# Replacements in a minibinder against a META domain-containing protein

The target was a META domain-containing protein from Thermomonas hydrothermalis.

Target sequence: MRVWSCAVALLALLVAGPSQAQAALDAPAGQAPVGSLATTLQLIRHRWQLVEATDAHGQRIAALFVADAAPLELDFNASLVSVGRACRVMSAHQRVLADRLEVATFDIAPQPCPVPAQAARDVQIVRRLQGTLRLHFEPDPPLKLVLVNADGDRLVFAGE

Starting binder: MKEKFTEEDIEELLELMMKRLERQYRAIVAANPELSAGERRRLFEEMKQREMRAFNEQYGEKIKKQ

Computed backbone of the complex, before any changes:
């Protein structure tokens, strides 16, 4: 018992169609990279709270941490990833490969963020998550998700 | 990491996907208050279809062959 069947007609809430989700759906059978079901399950099972962020030079990316706001979180689904605890509502389609996460351009809700430090944080996390990131887990409790983007930024999230 | 998945693992995954979907949906709807009730229902169904399509395309054949 089991699989929820859904049939849905798209209504244009978010104006631009997310191209990575479409590319994953359009990929040729037998040629498409096969994602890791184990990795996807791990991503979906946890809420991932940002605990460390360093750039390629090893310097802390202070803009990602706002003293009087909760730390940013990632919420994964099979295709959609959302940034929780952000000021604006931000989500992107993504695809999990064996050791990589591919993240499309974020769709960002139009309401402006009235808090400058949080607005800057929103911009900074989106820029660093878009594109291809190397992915691995660190098992020492709490479980950590480590993402390293093409610029060498290292983003570490604790799973809860 | 587990390499082979039981029916219970798949059911757990699908249940988690639906819980995530509802949370993601509610955030989007809250940020777009101009949407009518009909538009919100269509959005939810479309989001659900997209997630299920992504799941099936990435893992559907692998699950069937276990």
């Amino acid at each position: 018992m089991r699989v929820w069947s859904c049939a849905v007609a798209l209504l244009a809430l978010l104006v631009a169609g997310p191209s990575q989700a479409q590319a994953a759906l359009d990929a040729p059978a037998g040629q498409a990279p096969v994602g890791s079901l184990a990795t996807t399950l791990q991503l979906i099972r946890h809420r991932w709270q940002l605990v460390e962020a360093t750039d390629a030079h090893g310097q802390r990316i202070a803009a990602l941490f706002v003293a009087d706001a909760a730390p940013l979180e990632l919420d994964f689904n099979a295709s959609l990833v959302s940034v929780g605890r952000a000021c604006r509502v931000m989500s992107a389609h993504q695809r999990v490969l064996a050791d990589r996460l591919e993240v499309a351009t974020f769709d960002i809700a139009p309401q402006p963020c009235p808090v400058p430090a949080q607005a800057a944080r929103d911009v900074q996390i989106v820029r660093r998550l878009q594109g291809t990131l190397r992915l691995h887990f660190e098992p020492d409790p709490p479980l950590k998700l480590v993402l390293v983007n093409a610029d060498g930024d290292r983003l570490v999230f604790a799973g809860e | 990491m587990k390499e082979k998945f039981t029916e219970e693992d798949i059911e757990e995954l699908l249940e988690l996907m639906m819980k995530r979907l509802e949370r993601q949906y509610r955030a989007i709807v809250a940020a777009n208050p101009e949407l009518s009730a009909g538009e919100r229902r269509r959005l939810f169904e479309e989001m659900k279809q997209r997630e299920m399509r992504a799941f099936n395309e990435q893992y559907g054949e692998k699950i069937k062959k276990q």

All structures and binding outcomes here were computed rather than measured.

## Mutant 1: E12->D/R23->Q

In the starting design, the initial reference, both residues lay in helix 1. E12 formed a salt bridge with target R45, and R23 formed one with target D75, near the like-charged target R47. Predicted binding deteriorated sharply. No reliable complex emerged, perhaps because aspartate has less reach and glutamine lacks charge, endangering both bridges.

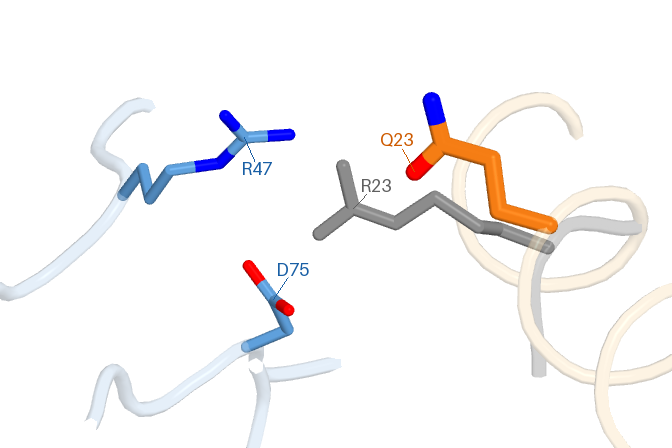
R23->Q beside target R47 and D75, with the old side chain gray, the new one orange and target residues blue. In every panel, a dashed line is a polar contact in that particular model; the description keeps to bonds found in a majority of the models.

## Mutant 2: E11->A/N56->L/K62->F

Neither E11 in helix 1 nor N56 and K62 in helix 2 touched the target consistently. With these replacements, predicted affinity increased, and this mutant became the reference. The binder repositioned and F62 rested against target L37. That hydrophobic contact may have helped, although A11 and L56, still out of contact, could also have contributed.

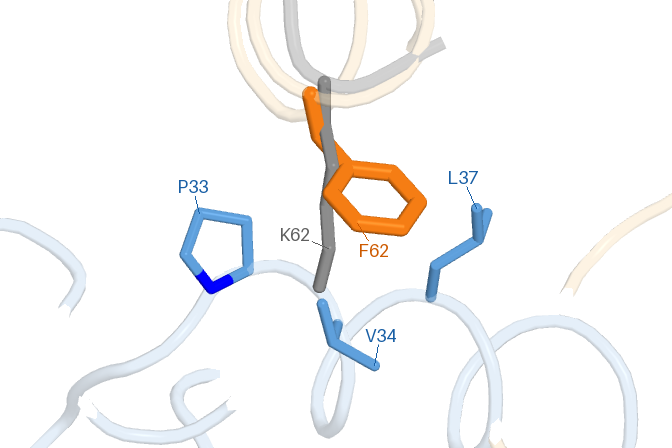
K62->F with target P33, V34 and L37, the old binder overlaid on the new pose.

## Mutant 3: E7->D/L21->G

In helix 1, E7 made no lasting target contact and L21 grazed target N77. The pair was likely a major setback for predicted binding. The binder moved: its R50 and E51 lost hydrogen bonds to target H93 and the L80 backbone, respectively, although E51 gained other contacts. Flexible glycine may have destabilized the helix.

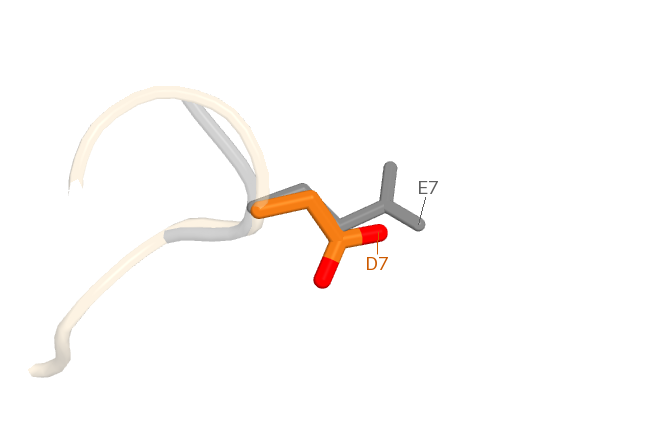
E7->D, the old binder overlaid on the new pose, with no target residue near enough to draw.

## Mutant 4: F5->Y/M17->R/E51->T

F5, in the N-terminal loop, lay against target L37, A38 and L41. M17 in helix 1 touched target A78 and made a backbone hydrogen bond with target N77. E51 in helix 2 hydrogen-bonded to the target backbone at A78, S79 and L80. Modelled binding deteriorated greatly, leaving no credible placement. Threonine probably could not reproduce glutamate's bonds, but either other replacement might have been responsible.

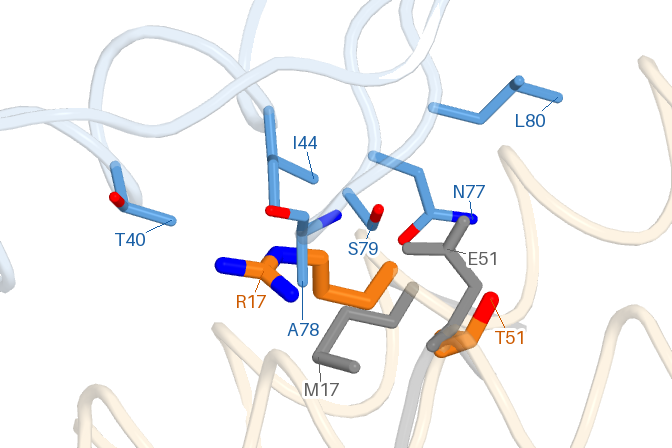
E51->T and M17->R overlaid on the earlier pose, near target I44 and N77 to L80.

## Mutant 5: M17->V

Here M17, the neighbor of target N77 and A78, changed alone. As a result, computed affinity decreased. The binder shifted, keeping the backbone bond with N77 but losing the A78 contact. Short, branched valine presumably could not match methionine's reach.

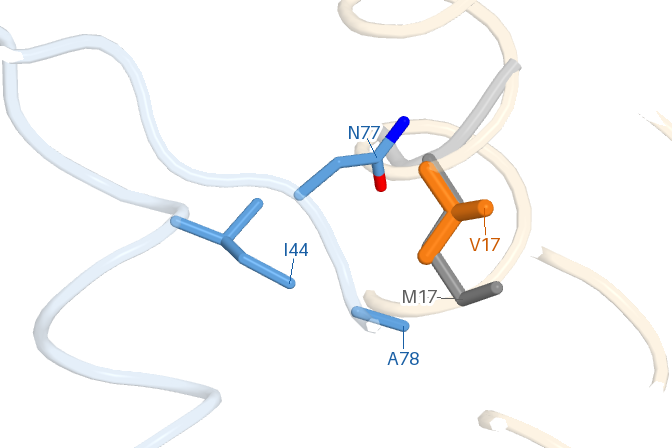
M17->V with target I44, N77 and A78, the old binder overlaid on the new pose.

## Mutant 6: Q58->N

Q58 in helix 2 brushed target S36 and V96. Shortening it was predicted to be a large setback. N58 instead skimmed target A32 and A78, and binder E51 gained a hydrogen bond to target S79. Side-chain length seemed to matter, but these contacts hardly explained the size of the loss.

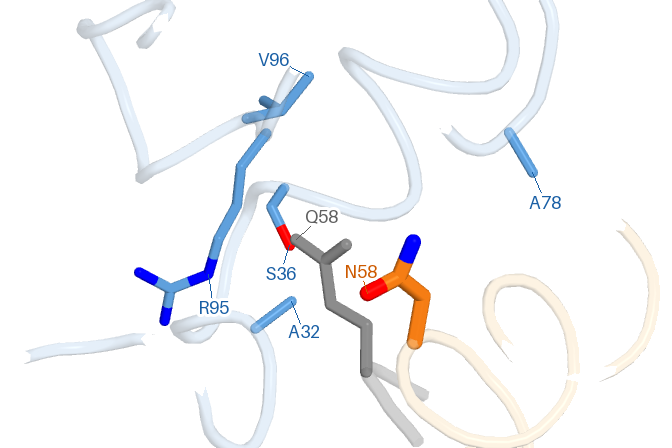
Q58->N among target A32, S36, A78, R95 and V96.

## Mutant 7: L21->K/F55->M

L21 lightly touched target N77, as F55 in helix 2 did target L37 and A78. Predicted binding deteriorated severely, and no dependable complex was found. With so little direct contact at stake, the original hydrophobic residues may have been supporting the binder's own fold.

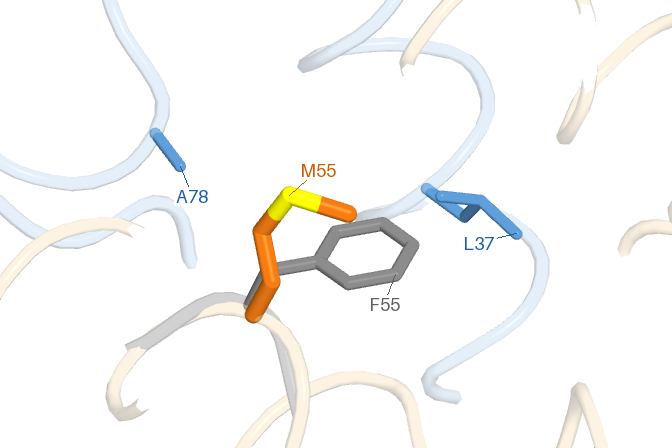
F55->M overlaid on the earlier pose, beside target L37 and A78.

## Mutant 8: L13->F/I28->V/E51->Q

In helix 1, L13 nestled against target L41 and I44, and I28 grazed target V89. E51 bonded to the target backbone from A78 to L80. Expected affinity decreased steeply, with no trustworthy pose. Phenylalanine may have crowded the target helix, or neutral glutamine may have accepted hydrogen bonds less well than a carboxylate.

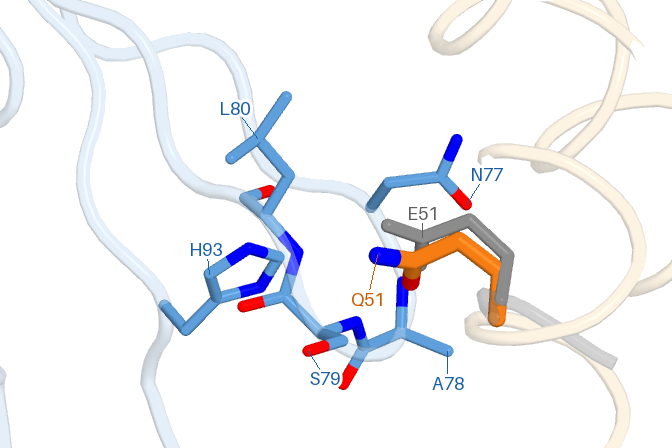
E51->Q overlaid on the earlier pose, with target N77 to L80 and H93.

## Mutant 9: L14->V/I28->V/K65->R

L14 in helix 1 and K65 in helix 2 had no persistent target partners, and I28 only skimmed target V89. The combination was likely a serious setback for modelled binding. The binder shifted, V28 still brushed V89, R65 grazed target Q31, and binder E51 gained a hydrogen bond to target S79. The contacts left the loss unexplained, though smaller valines might have loosened the fold.

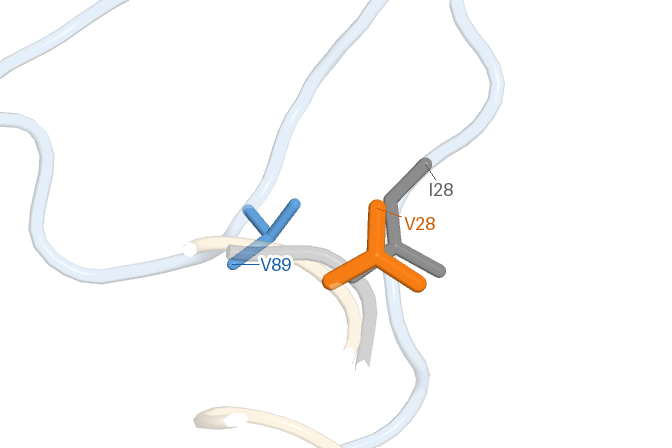
I28->V next to target V89.

## Mutant 10: R20->F

R20 in helix 1 formed a salt bridge with target D75, hydrogen-bonded to the backbone of target I44 and leaned on target N77. Computed binding after this replacement deteriorated drastically. No convincing complex remained. Phenylalanine offers neither charge nor side-chain hydrogen bonds, so this polar site probably needed arginine's chemistry as well as its bulk.

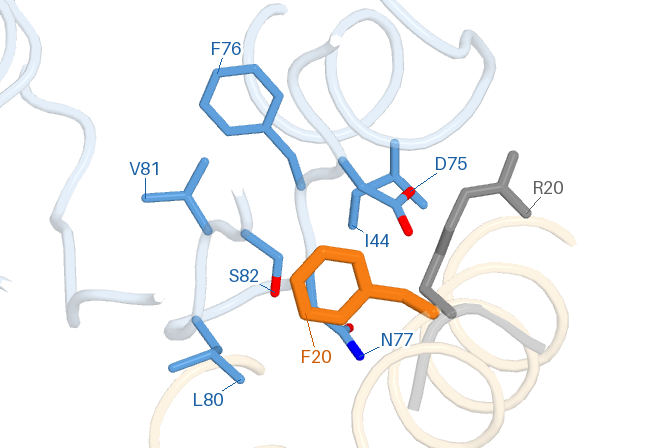
R20->F overlaid on the earlier pose, near target I44, D75, N77 and S82.

## Mutant 11: F62->N

F62 rested on target L37. As a result of its replacement, predicted affinity decreased. N62 found no stable partner and the binder moved, separating its Y59 from target L37 and its R23 from target R47. This suggested that the ring had contributed to the gain in mutant 2.

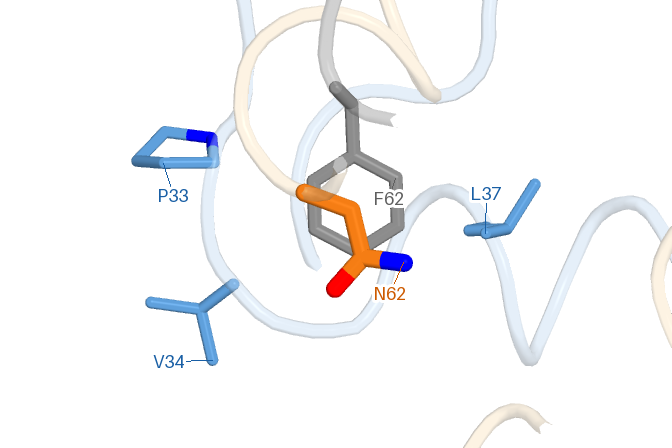
F62->N with target P33, V34 and L37.

## Mutant 12: F5->W

F5 covered target L37, A38 and L41. Tryptophan here was predicted to be a major setback. The binder could not be placed reliably, probably because the larger double ring did not fit this hydrophobic patch.

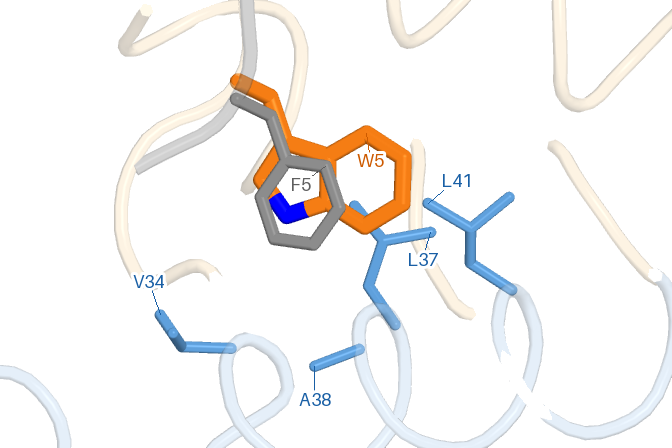
F5->W overlaid on the earlier pose, against target V34, L37, A38 and L41.

## Mutant 13: F5->P/L16->K/F55->R

F5 occupied that same patch, L16 in helix 1 lay along target R45, and F55 brushed target L37 and A78. Predicted binding deteriorated greatly, without a credible complex. Proline may have constrained the loop, lysine may have repelled R45, and arginine put a charge near hydrophobic residues. Their effects could not be separated.

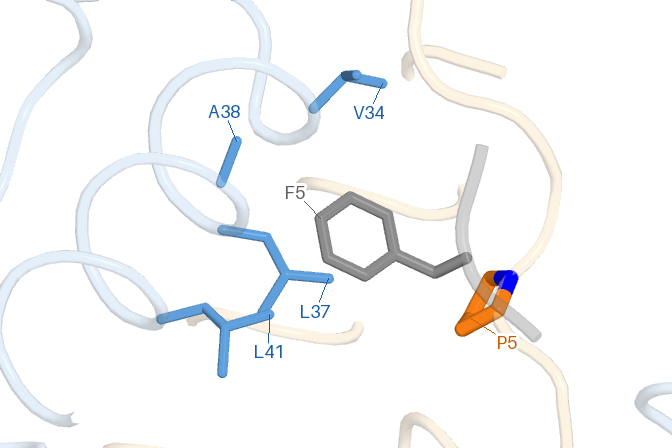
F5->P overlaid on the earlier pose, near target V34, L37, A38 and L41.

## Mutant 14: L21->M/A54->Q/Q66->G

L21 grazed target N77, A54 in helix 2 grazed target S79, and the C-terminal Q66 had no regular partner. Modelled affinity decreased sharply, and no dependable pose emerged. One possibility was that glutamine needed more room than the target loop allowed.

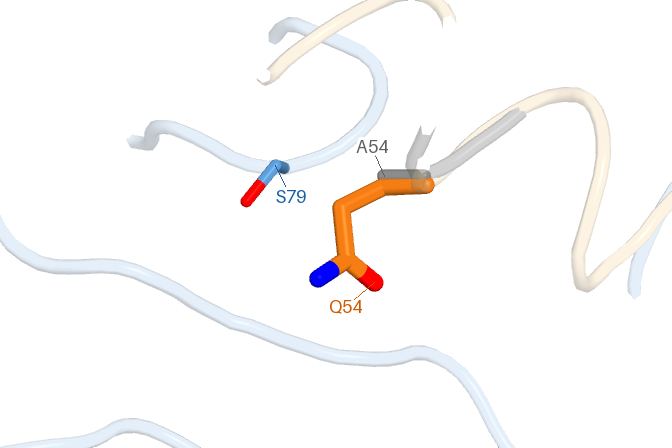
A54->Q overlaid on the earlier pose, beside target S79.

## Mutant 15: K2->R/E12->K

K2 in the N-terminal loop skimmed target A38, while E12 paired with target R45. This was likely a large setback for computed binding, which lacked any reliable geometry. K2->R preserved charge, so the likelier cause was E12->K turning attraction into repulsion.

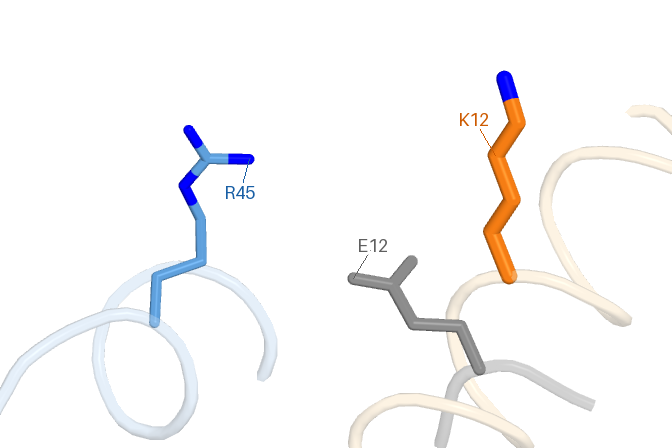
E12->K overlaid with its target neighbor R45.

## Mutant 16: N32->R

N32, in the loop after helix 1, lightly touched target P110. Predicted binding improved, and this mutant became the reference. R32 also only brushed P110, but the binder resettled with its F55 against target L37. The benefit may therefore have been indirect.

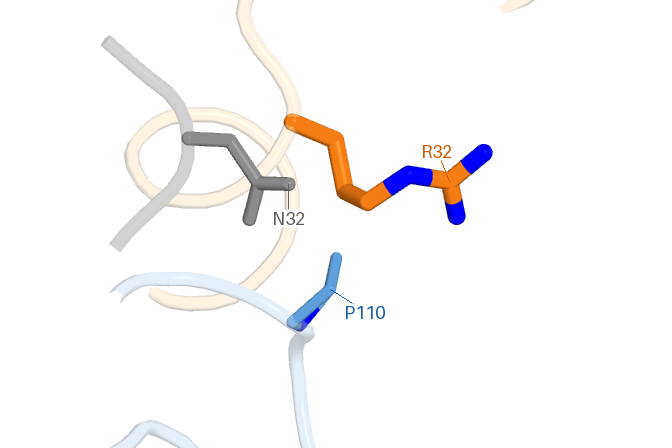
N32->R beside target P110.

## Mutant 17: L21->F/L56->M

L21 grazed target N77, and L56 made no lasting target contact. With both replaced, expected affinity decreased greatly. The binder adopted a different pose, though F21 still brushed N77 and M56 remained out of contact. These contacts offered no explanation, but altered packing between the binder's helices was possible.

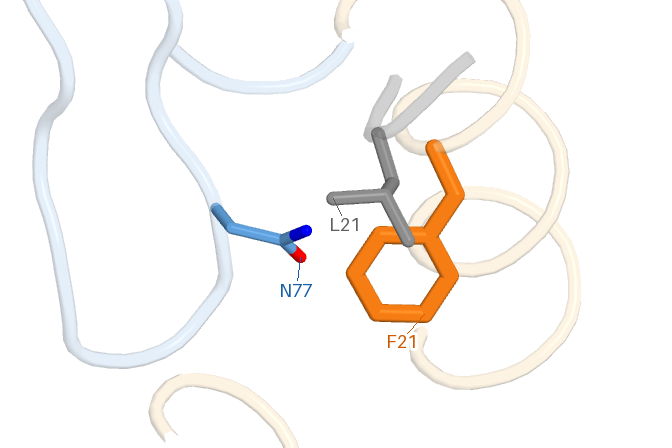
L21->F near target N77, the old binder overlaid on the new pose.

## Mutant 18: L16->I/L21->Y/A54->V

L16 rested against target I44 and R45, L21 skimmed target N77, and A54 sat against target A78 and S79. The set was predicted to be a severe setback. I16 and Y21 kept the same partners, but V54 lost A78. The binder shifted and gained contacts elsewhere, while its Q58 lost a hydrogen bond to target T40. Added bulk at 21 or 54 may have displaced helix 2.

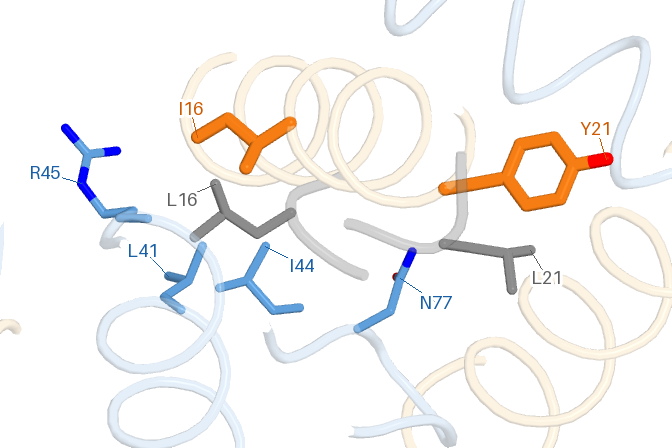
L16->I and L21->Y with target L41, I44, R45 and N77.

## Mutant 19: F5->V/F62->H

F5 contacted target L37, A38 and L41, and F62 contacted target A32 and L37. Modelled binding improved, making this mutant the reference. V5 retained only A38, and H62 only L37. As the binder shifted, its L13, M17 and R20 gained contact with target L37, I44 and D75, respectively. Smaller side chains may have let helix 1 settle closer, though neither replacement was tested alone.

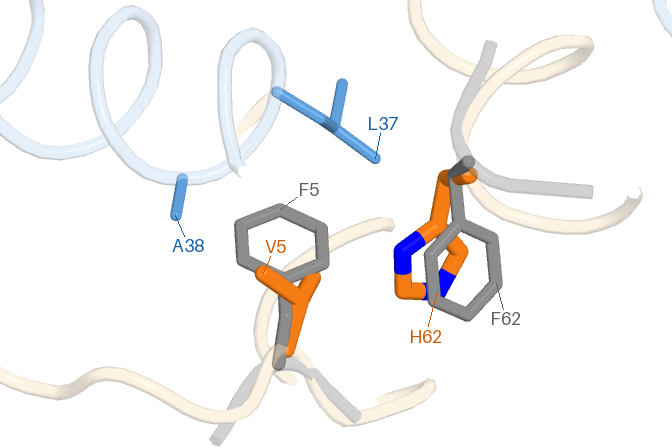
F5->V and F62->H with target L37 and A38, the old binder overlaid on the new pose.

## The resulting design

Mutant 19 was the best overall, with far better predicted binding than the start. It carried F5->V/E11->A/N32->R/N56->L/K62->H.

Final binder: MKEKVTEEDIAELLELMMKRLERQYRAIVAARPELSAGERRRLFEEMKQREMRAFLEQYGEHIKKQ

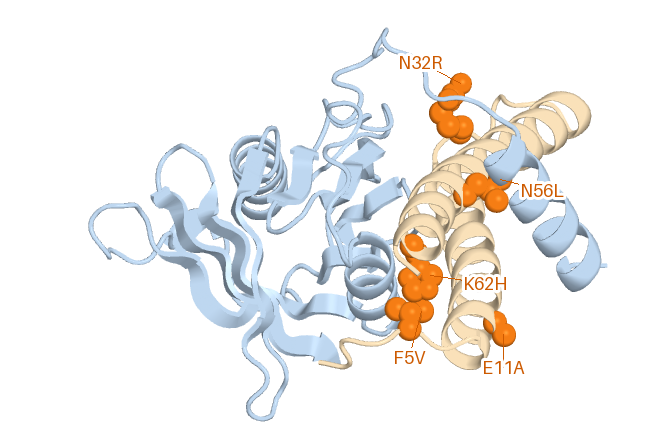
The final complex, with the target pale blue, the binder pale orange and side chains differing from the start as orange spheres.

## What the predictions favored

Against the target helix bearing L37, A38, L41 and I44, the predictions favored hydrophobic binder residues: V5, L13, L16, M17 and F55. Position 17 preferred methionine to valine, and position 62 suited a ring beside target L37.

Polar partners surrounded this patch. Binder D9 and E12 paired with target R45, and binder R20 and R23 with target D75. Binder Q24 hydrogen-bonded to target N77, S82 and nearby backbone, E51 to the target backbone from A78 to L80, and Q58 to target T40. Arginine was preferred to asparagine at 32, near target P110.

Single replacements argued against tryptophan at 5, phenylalanine at 20 and asparagine at 58 or 62. Less certainly, because the evidence came from combinations, the predictions favored keeping E12, L21, I28, E51 and a small A54, and avoiding positive charge opposite target R45.